Substitutions in a minibinder against an Acinetobacter acetyltransferase

The target was UDP-4-amino-4,6-dideoxy-N-acetyl-beta-L-altrosamine N-acetyltransferase from Acinetobacter. Its site was a mostly helical surface mixing hydrophobic and polar side chains, faced by the second and third helices of a 92-residue minibinder. Nothing here was measured: every structure and outcome was computed.

Target sequence: MKAELKKIQLNDLEMLLRWRNDVSVRKWMYSSQEISLDQHIKWYNDLSISQQQLGFIFYYNNEPMGFVSFHLDKHFCEWGFYIKPNARKGMGMILGQTAIQYAFDILGVQKIFGQVLAFNERSVSFHQKLGFQQEGLLRKHFKDSRGEFDIFQFGLLKSEWLER

Starting binder, the first lead: MEEFLDRLLSEEERRKFMEALKKVLEEYRRLFDEMERRAKEEGRDIEEFRRLYRLAVALVREFFRKAEEGKPRVADLRVLVEAYREVMEAAR

Here is the predicted structure of the unmutated complex.
Amino acid sequence: MKAELKKIQLNDLEMLLRWRNDVSVRKWMYSSQEISLDQHIKWYNDLSISQQQLGFIFYYNNEPMGFVSFHLDKHFCEWGFYIKPNARKGMGMILGQTAIQYAFDILGVQKIFGQVLAFNERSVSFHQKLGFQQEGLLRKHFKDSRGEFDIFQFGLLKSEWLER
Amino acid sequence: MEEFLDRLLSEEERRKFMEALKKVLEEYRRLFDEMERRAKEEGRDIEEFRRLYRLAVALVREFFRKAEEGKPRVADLRVLVEAYREVMEAAR
């Protein structure tokens, strides 16, 4: 069984757009609206030339199953991710483990940071199960048509990952 | 490693590459017509080509939009070269 991250390529974009615009994915996003192909192309272009922003397809047994991004900031990165619509149970944990290992071993960071909207209870539990520690709470920090929401801030140190 | 030449394109470079990319769009269109013919007459599966063609054309148009704003960089050209390569590979 093989889990890996591969850099996003041009041929991945239409699949990613369909995943991103599926309600099961976009409802958890900061911007929950559908995005156009033109917006998606601009995003890809900016990503392709960035030195700090990285984007990957998560593969499990050679099947594309999700998306992982990192924003590099010196010794740490902030991560983001989602699983494709209708993925089998357990793919989230495998994605998380694969991405954490990639960040520590390949990107060489010492810390992974994540921010989670408080209404996203599955993502909160997910970070806790992976061994992240809550480092902060930003009260009513995000607001849109759905309401006002707290943001949980999670961190995971490489030393904590190695000791698990 | 950052490309050692990454910088904003000059006005002359911008105009030169906009002209060259108009020719690339013409080449893409000719390839599209030929590949559609192959799909119809020979039963060739060209779905990967159609996908890459649409995306590559969109990338050229994104460059045109950036050029109108005076913002394109040398690194933007690398994205376009990679897209061109992908389209040509799929058209084989």
């Amino acid at each position: 069984m093989k889990a890996e991250l591969k850099k996003i390529q041009l041929n991945d974009l239409e699949m990613l757009l369909r995943w991103r615009n599926d309600v099961s994915v976009r409802k958890w996003m900061y911007s929950s609206q559908e995005i156009s192909l033109d917006q998606h192309i601009k995003w890809y272009n900016d990503l392709s030339i960035s030195q700090q922003q990285l984007g990957f397809i998560f593969y499990y047994n050679n099947e594309p199953m999700g998306f992982v991004s990192f924003h590099l900031d010196k010794h740490f990165c902030e991560w983001g991710f989602y699983i494709k619509p209708n993925a089998r149970k357990g793919m989230g944990m495998i994605l998380g483990q694969t991405a954490i290992q990639y960040a520590f071993d390949i990107l060489g960071v010492q810390k992974i940071f994540g921010q989670v909207l408080a209404f996203n209870e599955r993502s909160v539990s997910f970070h806790q199960k992976l061994g992240f520690q809550q480092e902060g709470l930003l009260r009513k920090h995000f607001k849109d048509s759905r309401g006002e929401f707290d943001i949980f801030q999670f961190g995971l140190l490489k030393s904590e990952w190695l000791e698990r | 490693m950052e490309e050692f030449l990454d910088r904003l394109l000059s006005e002359e470079e911008r105009r030169k590459f906009m002209e060259a990319l108009k020719k690339v769009l013409e080449e893409y269109r000719r390839l599209f017509d030929e590949m559609e013919r192959r799909a119809k007459e020979e039963g060739r599966d060209i779905e990967e080509f159609r996908r890459l063609y649409r995306l590559a054309v969109a990338l050229v148009r994104e460059f045109f939009r950036k050029a109108e704003e005076g913002k394109p960089r040398v690194a933007d050209l690398r994205v376009l070269v990679e897209a061109y390569r992908e389209v040509m590979e799929a058209a084989r």

The first variant changed the binder's glutamate 2 to aspartate, leucine 55 to phenylalanine, and alanines 56 and 83 to glycine. Leu55 had rested against the target's Leu10, Leu13 and Glu14, while the others made little contact. The set was predicted to be a loss for binding. No reliable pose emerged to explain it, though the glycines may have loosened their helices.

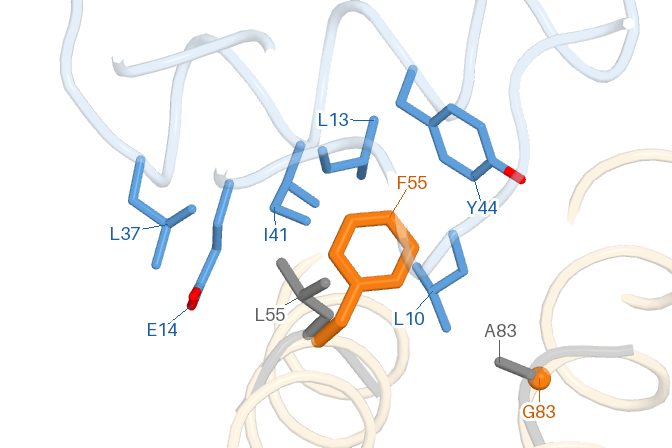
Leucine 55 to phenylalanine and alanine 83 to glycine, overlaid on the earlier pose near target Leu10, Leu13 and Ile41, with old side chains gray, new ones orange and target residues blue. Each close-up shows one of several predicted models, with close polar atoms joined by dashes; the discussion ignores those that don't recur across predictions.

Another variant changed glutamate 2 to leucine, glutamate 48 to glutamine and lysine 66 to arginine, all residues that had only grazed the target. The predicted effect was weaker binding. Arg66 formed a salt bridge with target Asp46, but hydrogen bonds from binder Arg51 to target Asn11 and binder Asp76 to target Asn45 disappeared. The new bridge apparently did not make up for them.

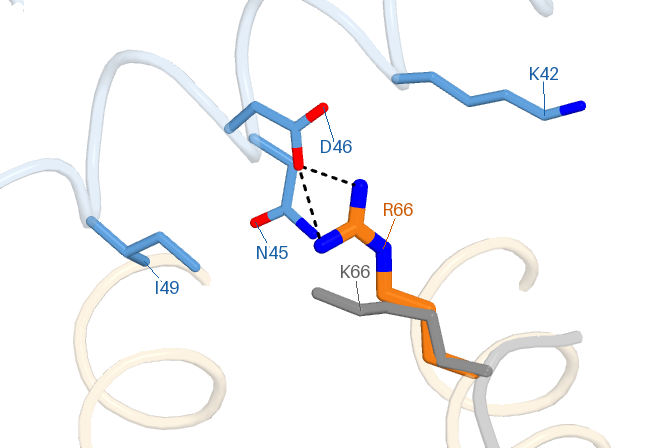
Lysine 66 to arginine, beside target Asn45 and Asp46.

Next came glutamate 2 to proline, glutamate 48 to aspartate and aspartate 76 to glycine. Of these, only Asp76 had a firm contact, its hydrogen bond to target Asn45. The computed verdict on binding was strongly unfavorable. The complex could not be placed with confidence, and glycine, having no side chain to offer Asn45, was a plausible cause.

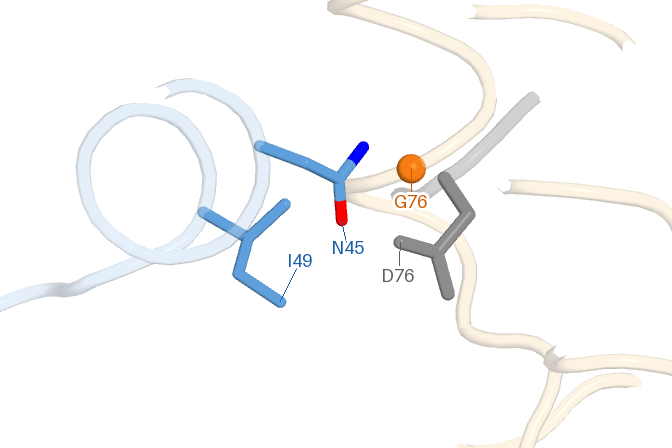
Aspartate 76 to glycine, beside target Asn45 and Ile49.

Arginine 51 to phenylalanine, leucine 52 to threonine, glutamate 62 to aspartate and valine 79 to proline were evaluated together. Arg51 and Leu52 had covered the target's Leu10, Asn11 and Glu14, Glu62 had met its Lys42, and Val79 had brushed its Ile49. This binder was predicted to bind far more weakly than the current lead. Its pose was uncertain, perhaps because proline broke the third helix's backbone hydrogen bonding.

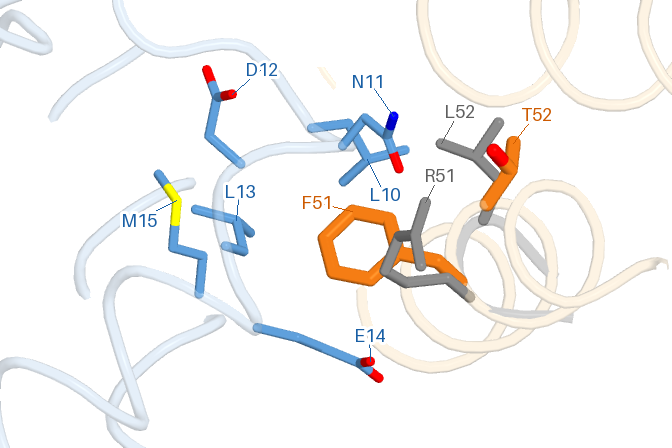
Arginine 51 to phenylalanine and leucine 52 to threonine, overlaid on the earlier pose near target Leu10, Asn11 and Glu14.

Leucine 55 to phenylalanine was then paired with phenylalanine 63 to leucine. Leu55 had lain on target Leu10, Leu13 and Glu14, and Phe63 had no lasting contact. The variant was expected to bind much more tightly, and it became the current lead. Phe55 spread across the target's Leu13, Glu14, Leu17, Leu37 and Ile41, while Leu63 merely skimmed its Asn45. Binder Glu86 gained a hydrogen bond to the backbone of target Leu10, although binder Arg51 and Arg54 lost their polar links. The larger ring probably filled the hydrophobic patch better, but it was not tested alone, and it had not rescued the first variant.

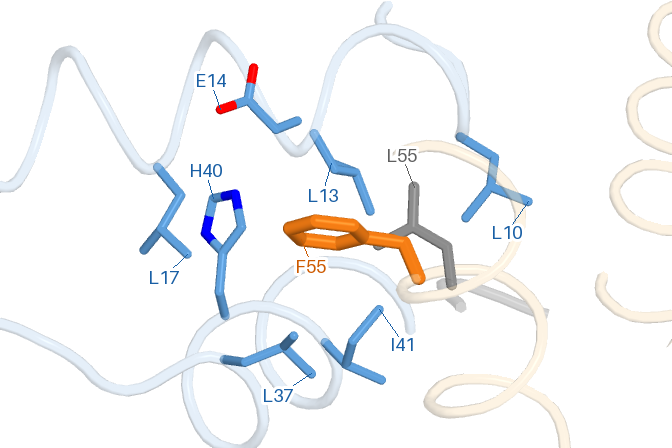
Leucine 55 to phenylalanine, among target Leu13, Leu17, Leu37 and Ile41.

On this background came glutamate 2 to phenylalanine, arginine 54 to methionine, alanine 56 to glycine and glutamate 62 to glutamine. Glu2 had contacted target Gln51, Arg54 target Leu37, and Glu62 target Ile41 and Lys42, while Ala56 grazed target Leu10. The prediction was a large loss for binding. With no dependable pose the cause stayed open, though Gly56 again put a poor helix former beside position 55.

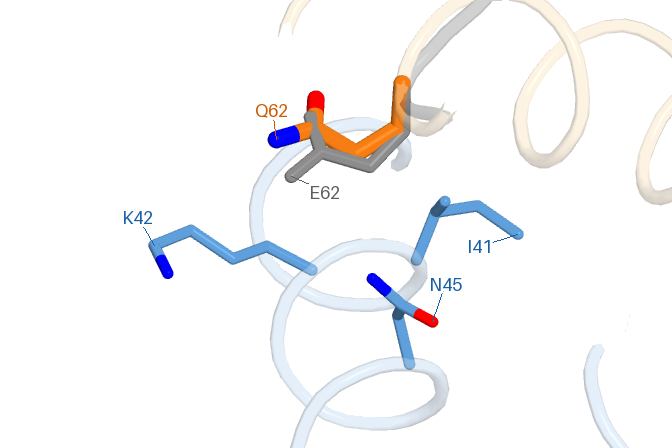
Glutamate 62 to glutamine, overlaid on the earlier pose near target Ile41 and Lys42.

The next variant changed phenylalanine 55 to aspartate and lysine 66 to aspartate. Phe55 had occupied the hydrophobic patch, and Lys66 had lightly touched target Asn45 and Ile49. Binding was expected to be much weaker. No convincing complex formed in the model, consistent with the cost of burying a carboxylate among the target's leucines and beside its Glu14.

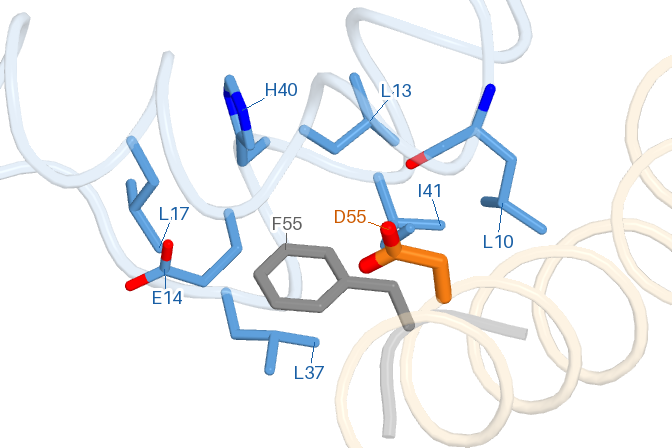
Phenylalanine 55 to aspartate, overlaid on the earlier pose near target Leu13, Glu14 and Leu17.

Lysine 66 to aspartate also appeared with alanine 58 to leucine, alanine 83 to threonine and glutamate 86 to tyrosine. Ala58 had sat against target Ile41, Glu86 had hydrogen-bonded to the backbone of target Leu10 and Asn11, and the other two were marginal. The predicted verdict was very unfavorable, and the pose was unresolved. Crowding at position 58 or removal of a carboxylate suited to backbone amides could each have contributed.

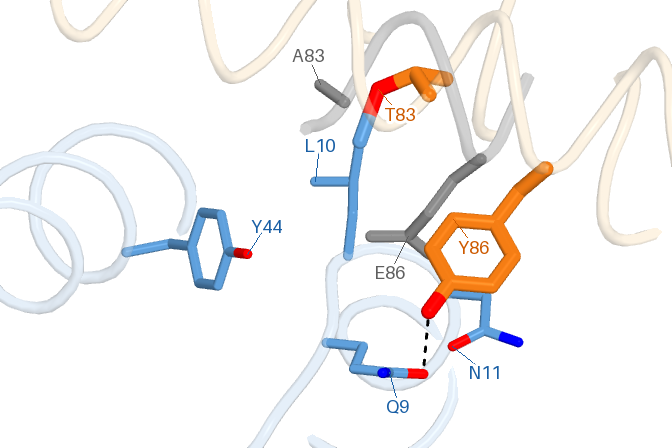
Glutamate 86 to tyrosine and alanine 83 to threonine, near target Gln9, Leu10 and Asn11.

Aspartate 33 to glutamate, glutamate 48 to lysine, arginine 51 to glycine and glutamate 62 to tyrosine were evaluated next. Arg51 had leaned on target Glu14 and Glu62 on target Ile41 and Lys42, with the others contributing little. This binder was modelled as binding more strongly and became the current lead. Tyr62 kept those neighbors and reached target Asn45, which also gained a hydrogen bond from binder Lys66. Binder Arg65 no longer sat close to the like-charged target Lys42. Broader packing and less repulsion may have outweighed the fading contact at position 51.

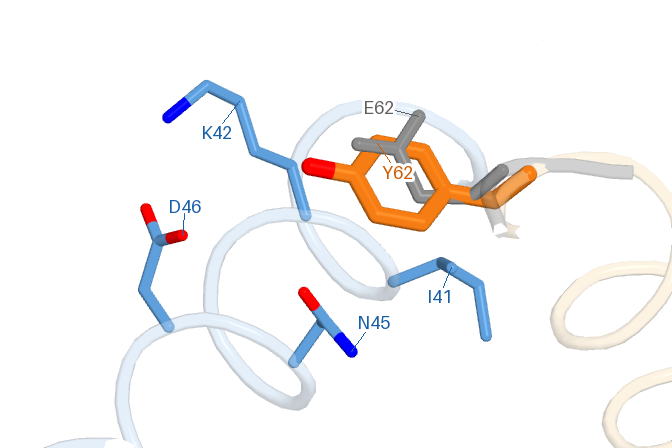
Glutamate 62 to tyrosine, beside target Ile41, Lys42 and Asn45.

Then came leucine 52 to valine, tyrosine 62 to arginine and glutamate 86 to arginine. Leu52 and Glu86 had engaged target Leu10 and Asn11, and Tyr62 target Ile41, Lys42 and Asn45. The variant was expected to bind far less tightly. Val52 and Arg86 both lost steady contact, and Arg62 bridged to target Asp46 but approached the positive target Lys42. That bridge was probably poor compensation for the lost packing and hydrogen bonds.

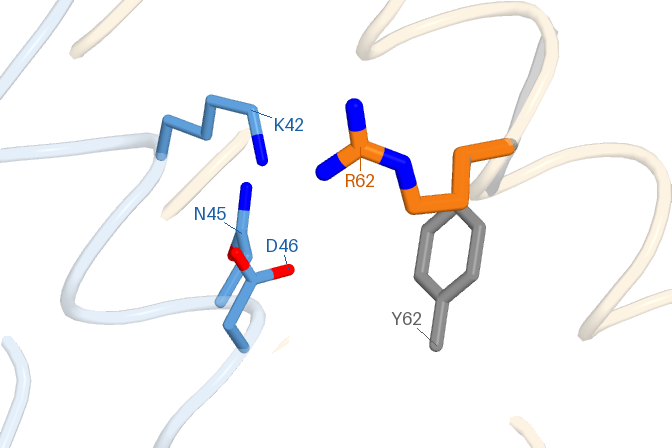
Tyrosine 62 to arginine near target Lys42 and Asp46, with the old binder overlaid on the new pose.

Another variant changed glutamate 2 to alanine, lysine 23 to arginine and leucine 31 to alanine. Only Glu2 had a steady partner, target Gln51, held partly through a backbone hydrogen bond. The set was predicted to leave binding about the same, and the current lead stayed. Ala2 still touched Gln51 without the bond, and the first-helix positions remained off the interface, suggesting that little depended on these side chains.

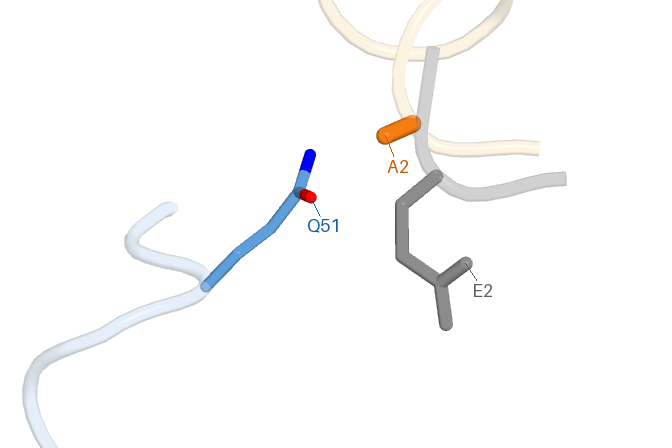
Glutamate 2 to alanine, beside target Gln51.

Glutamate 2 to alanine was tried again, with lysine 48 to serine, tyrosine 62 to glutamate and arginine 65 to lysine. Tyr62 had spanned target Ile41, Lys42 and Asn45, Glu2 had held target Gln51, and the others were peripheral. The computed result was weaker binding. Glu62 packed only against target Lys42, and binder Lys66 lost its hydrogen bond. This supported the idea that a ring suited the spot better than an opposite charge.

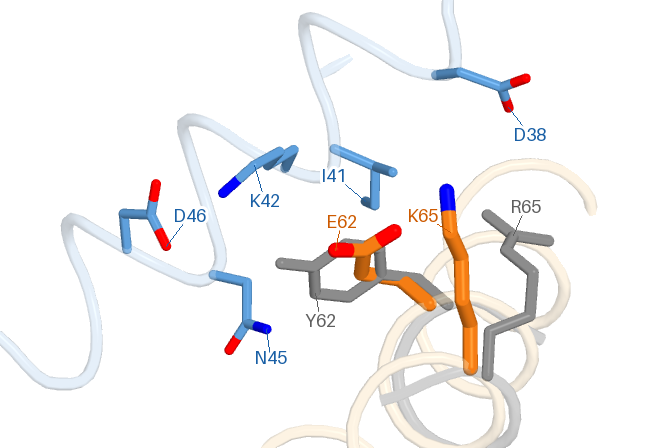
Tyrosine 62 to glutamate and arginine 65 to lysine, near target Asp38, Ile41 and Lys42.

The following variant carried phenylalanine 32 to arginine, arginine 73 to lysine and aspartate 76 to glutamate. Only Asp76 had engaged the target, at Asn45. The computed binding verdict was favorable, making this the current lead. Glu76 kept the hydrogen bond and also packed against target Ile49, which Lys73 brushed. Binder Glu86 added a hydrogen bond to target Asn11, while binder Lys66 lost its bond to target Asn45. Glutamate's extra methylene plausibly supplied packing without sacrificing the polar link.

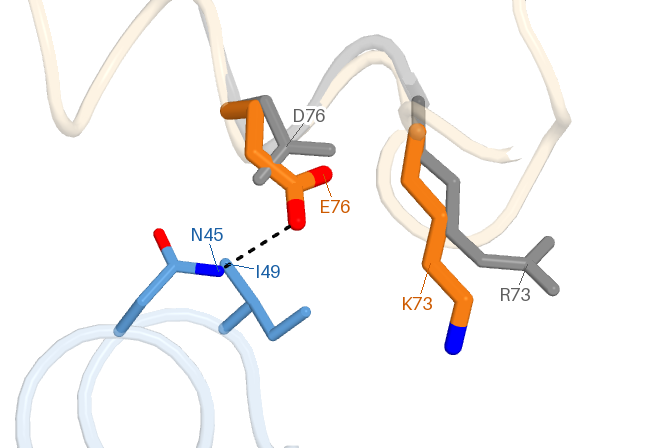
Aspartate 76 to glutamate and arginine 73 to lysine, beside target Asn45 and Ile49.

Alanine 58 to proline, lysine 66 to leucine and alanine 75 to isoleucine were evaluated together. Ala58 had fitted against target Leu37 and Ile41, Ala75 against target Ile49, and Lys66 had been marginal. This binder was predicted to bind much more weakly. No trustworthy pose was found, but proline could have kinked the second helix, and isoleucine may have been too bulky.

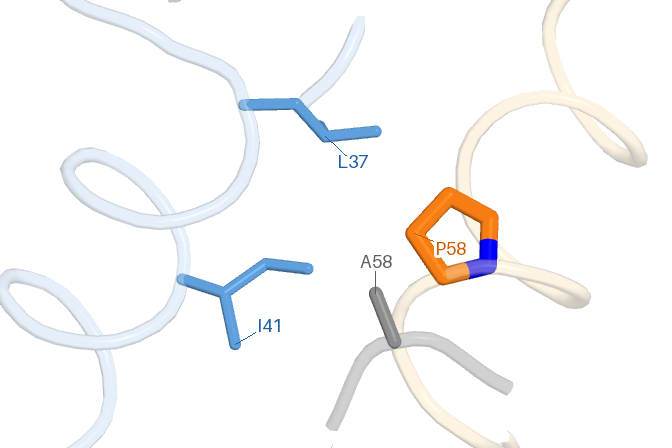
Alanine 58 to proline, beside target Leu37 and Ile41.

A further variant changed leucine 52 to isoleucine, phenylalanine 55 to leucine, alanine 56 to methionine and leucine 59 to methionine. These residues had lined the target surface from Leu10 to Ile41. The variant was expected to bind far less tightly. Ile52 lost steady contact, Leu55 kept only target Leu13, and binder Glu86 lost its bond to the target's Leu10 backbone. Met56 reached target Leu10 and Met59 added target Tyr44, yet shape seemed to matter more than hydrophobicity alone.

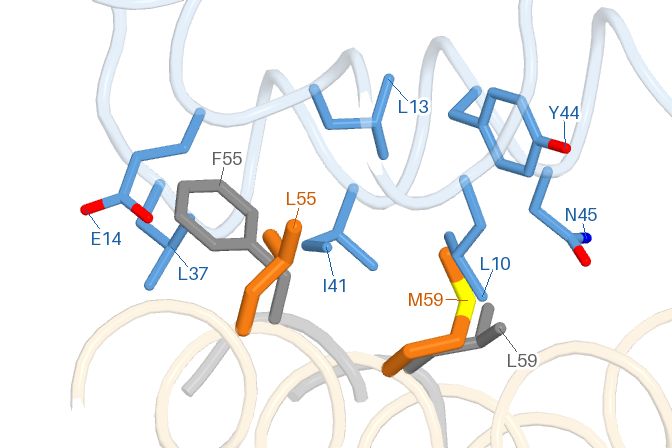
Phenylalanine 55 to leucine and leucine 59 to methionine, near target Leu13, Ile41 and Tyr44.

Phenylalanine 55 to leucine was also combined with leucine 59 to glutamine and leucine 63 to arginine. Phe55 had filled the patch, Leu59 had covered target Ile41, and Leu63 had skimmed target Asn45. The prediction was a large loss for binding. The pose was unreliable, probably reflecting a smaller, more polar hydrophobic face.

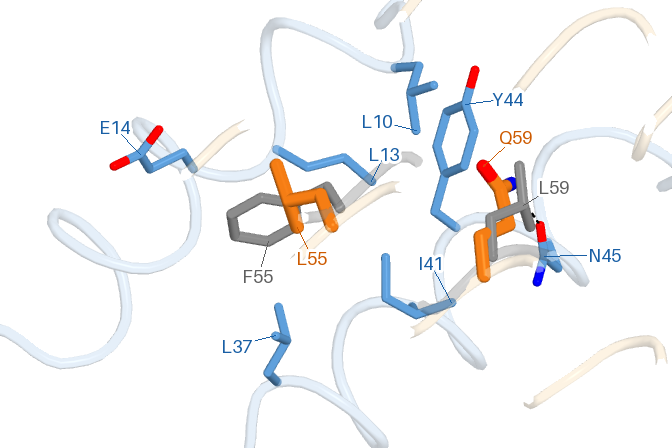
Phenylalanine 55 to leucine and leucine 59 to glutamine, overlaid on the earlier pose near target Leu13, Leu37 and Ile41.

The best design overall was the lead that introduced Glu76. It carried Arg32, Glu33, Lys48, Gly51, Phe55, Tyr62, Leu63, Lys73 and Glu76, had a confidently modelled interface, and was predicted to bind far better than the start.

Final binder: MEEFLDRLLSEEERRKFMEALKKVLEEYRRLREEMERRAKEEGRDIEKFRGLYRFAVALVRYLFRKAEEGKPKVAELRVLVEAYREVMEAAR

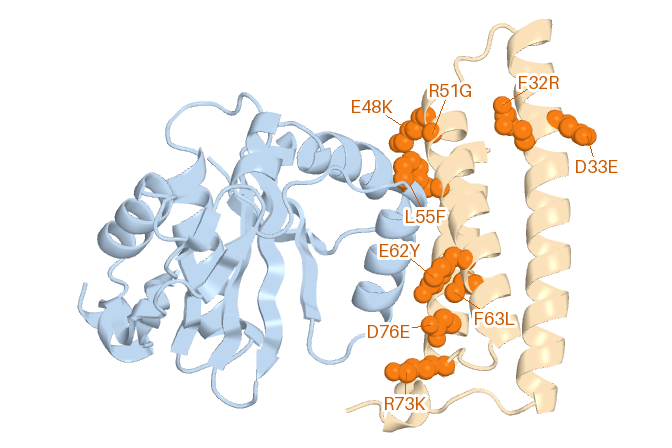
The final complex, with the target pale blue, the binder pale orange and side chains that differ from the start as orange spheres.

Although substitutions were always tested in groups, the predictions favored a hydrophobic center on the binder: Phe55 over target Leu13, Leu17, Leu37 and Ile41, flanked by Leu52 and Leu59, with small alanines at 58 and 75. Around it they favored an aromatic Tyr62 across target Ile41, Lys42 and Asn45, a long acidic Glu76 reaching target Asn45 and Ile49, and Glu86 bonding to target Leu10 and Asn11. They disfavored variants with proline in the contacting helices, glycine at 56 or 76, beta-branched residues at 52, smaller or charged residues at 55, or a salt bridge to target Asp46 gained at the expense of existing contacts.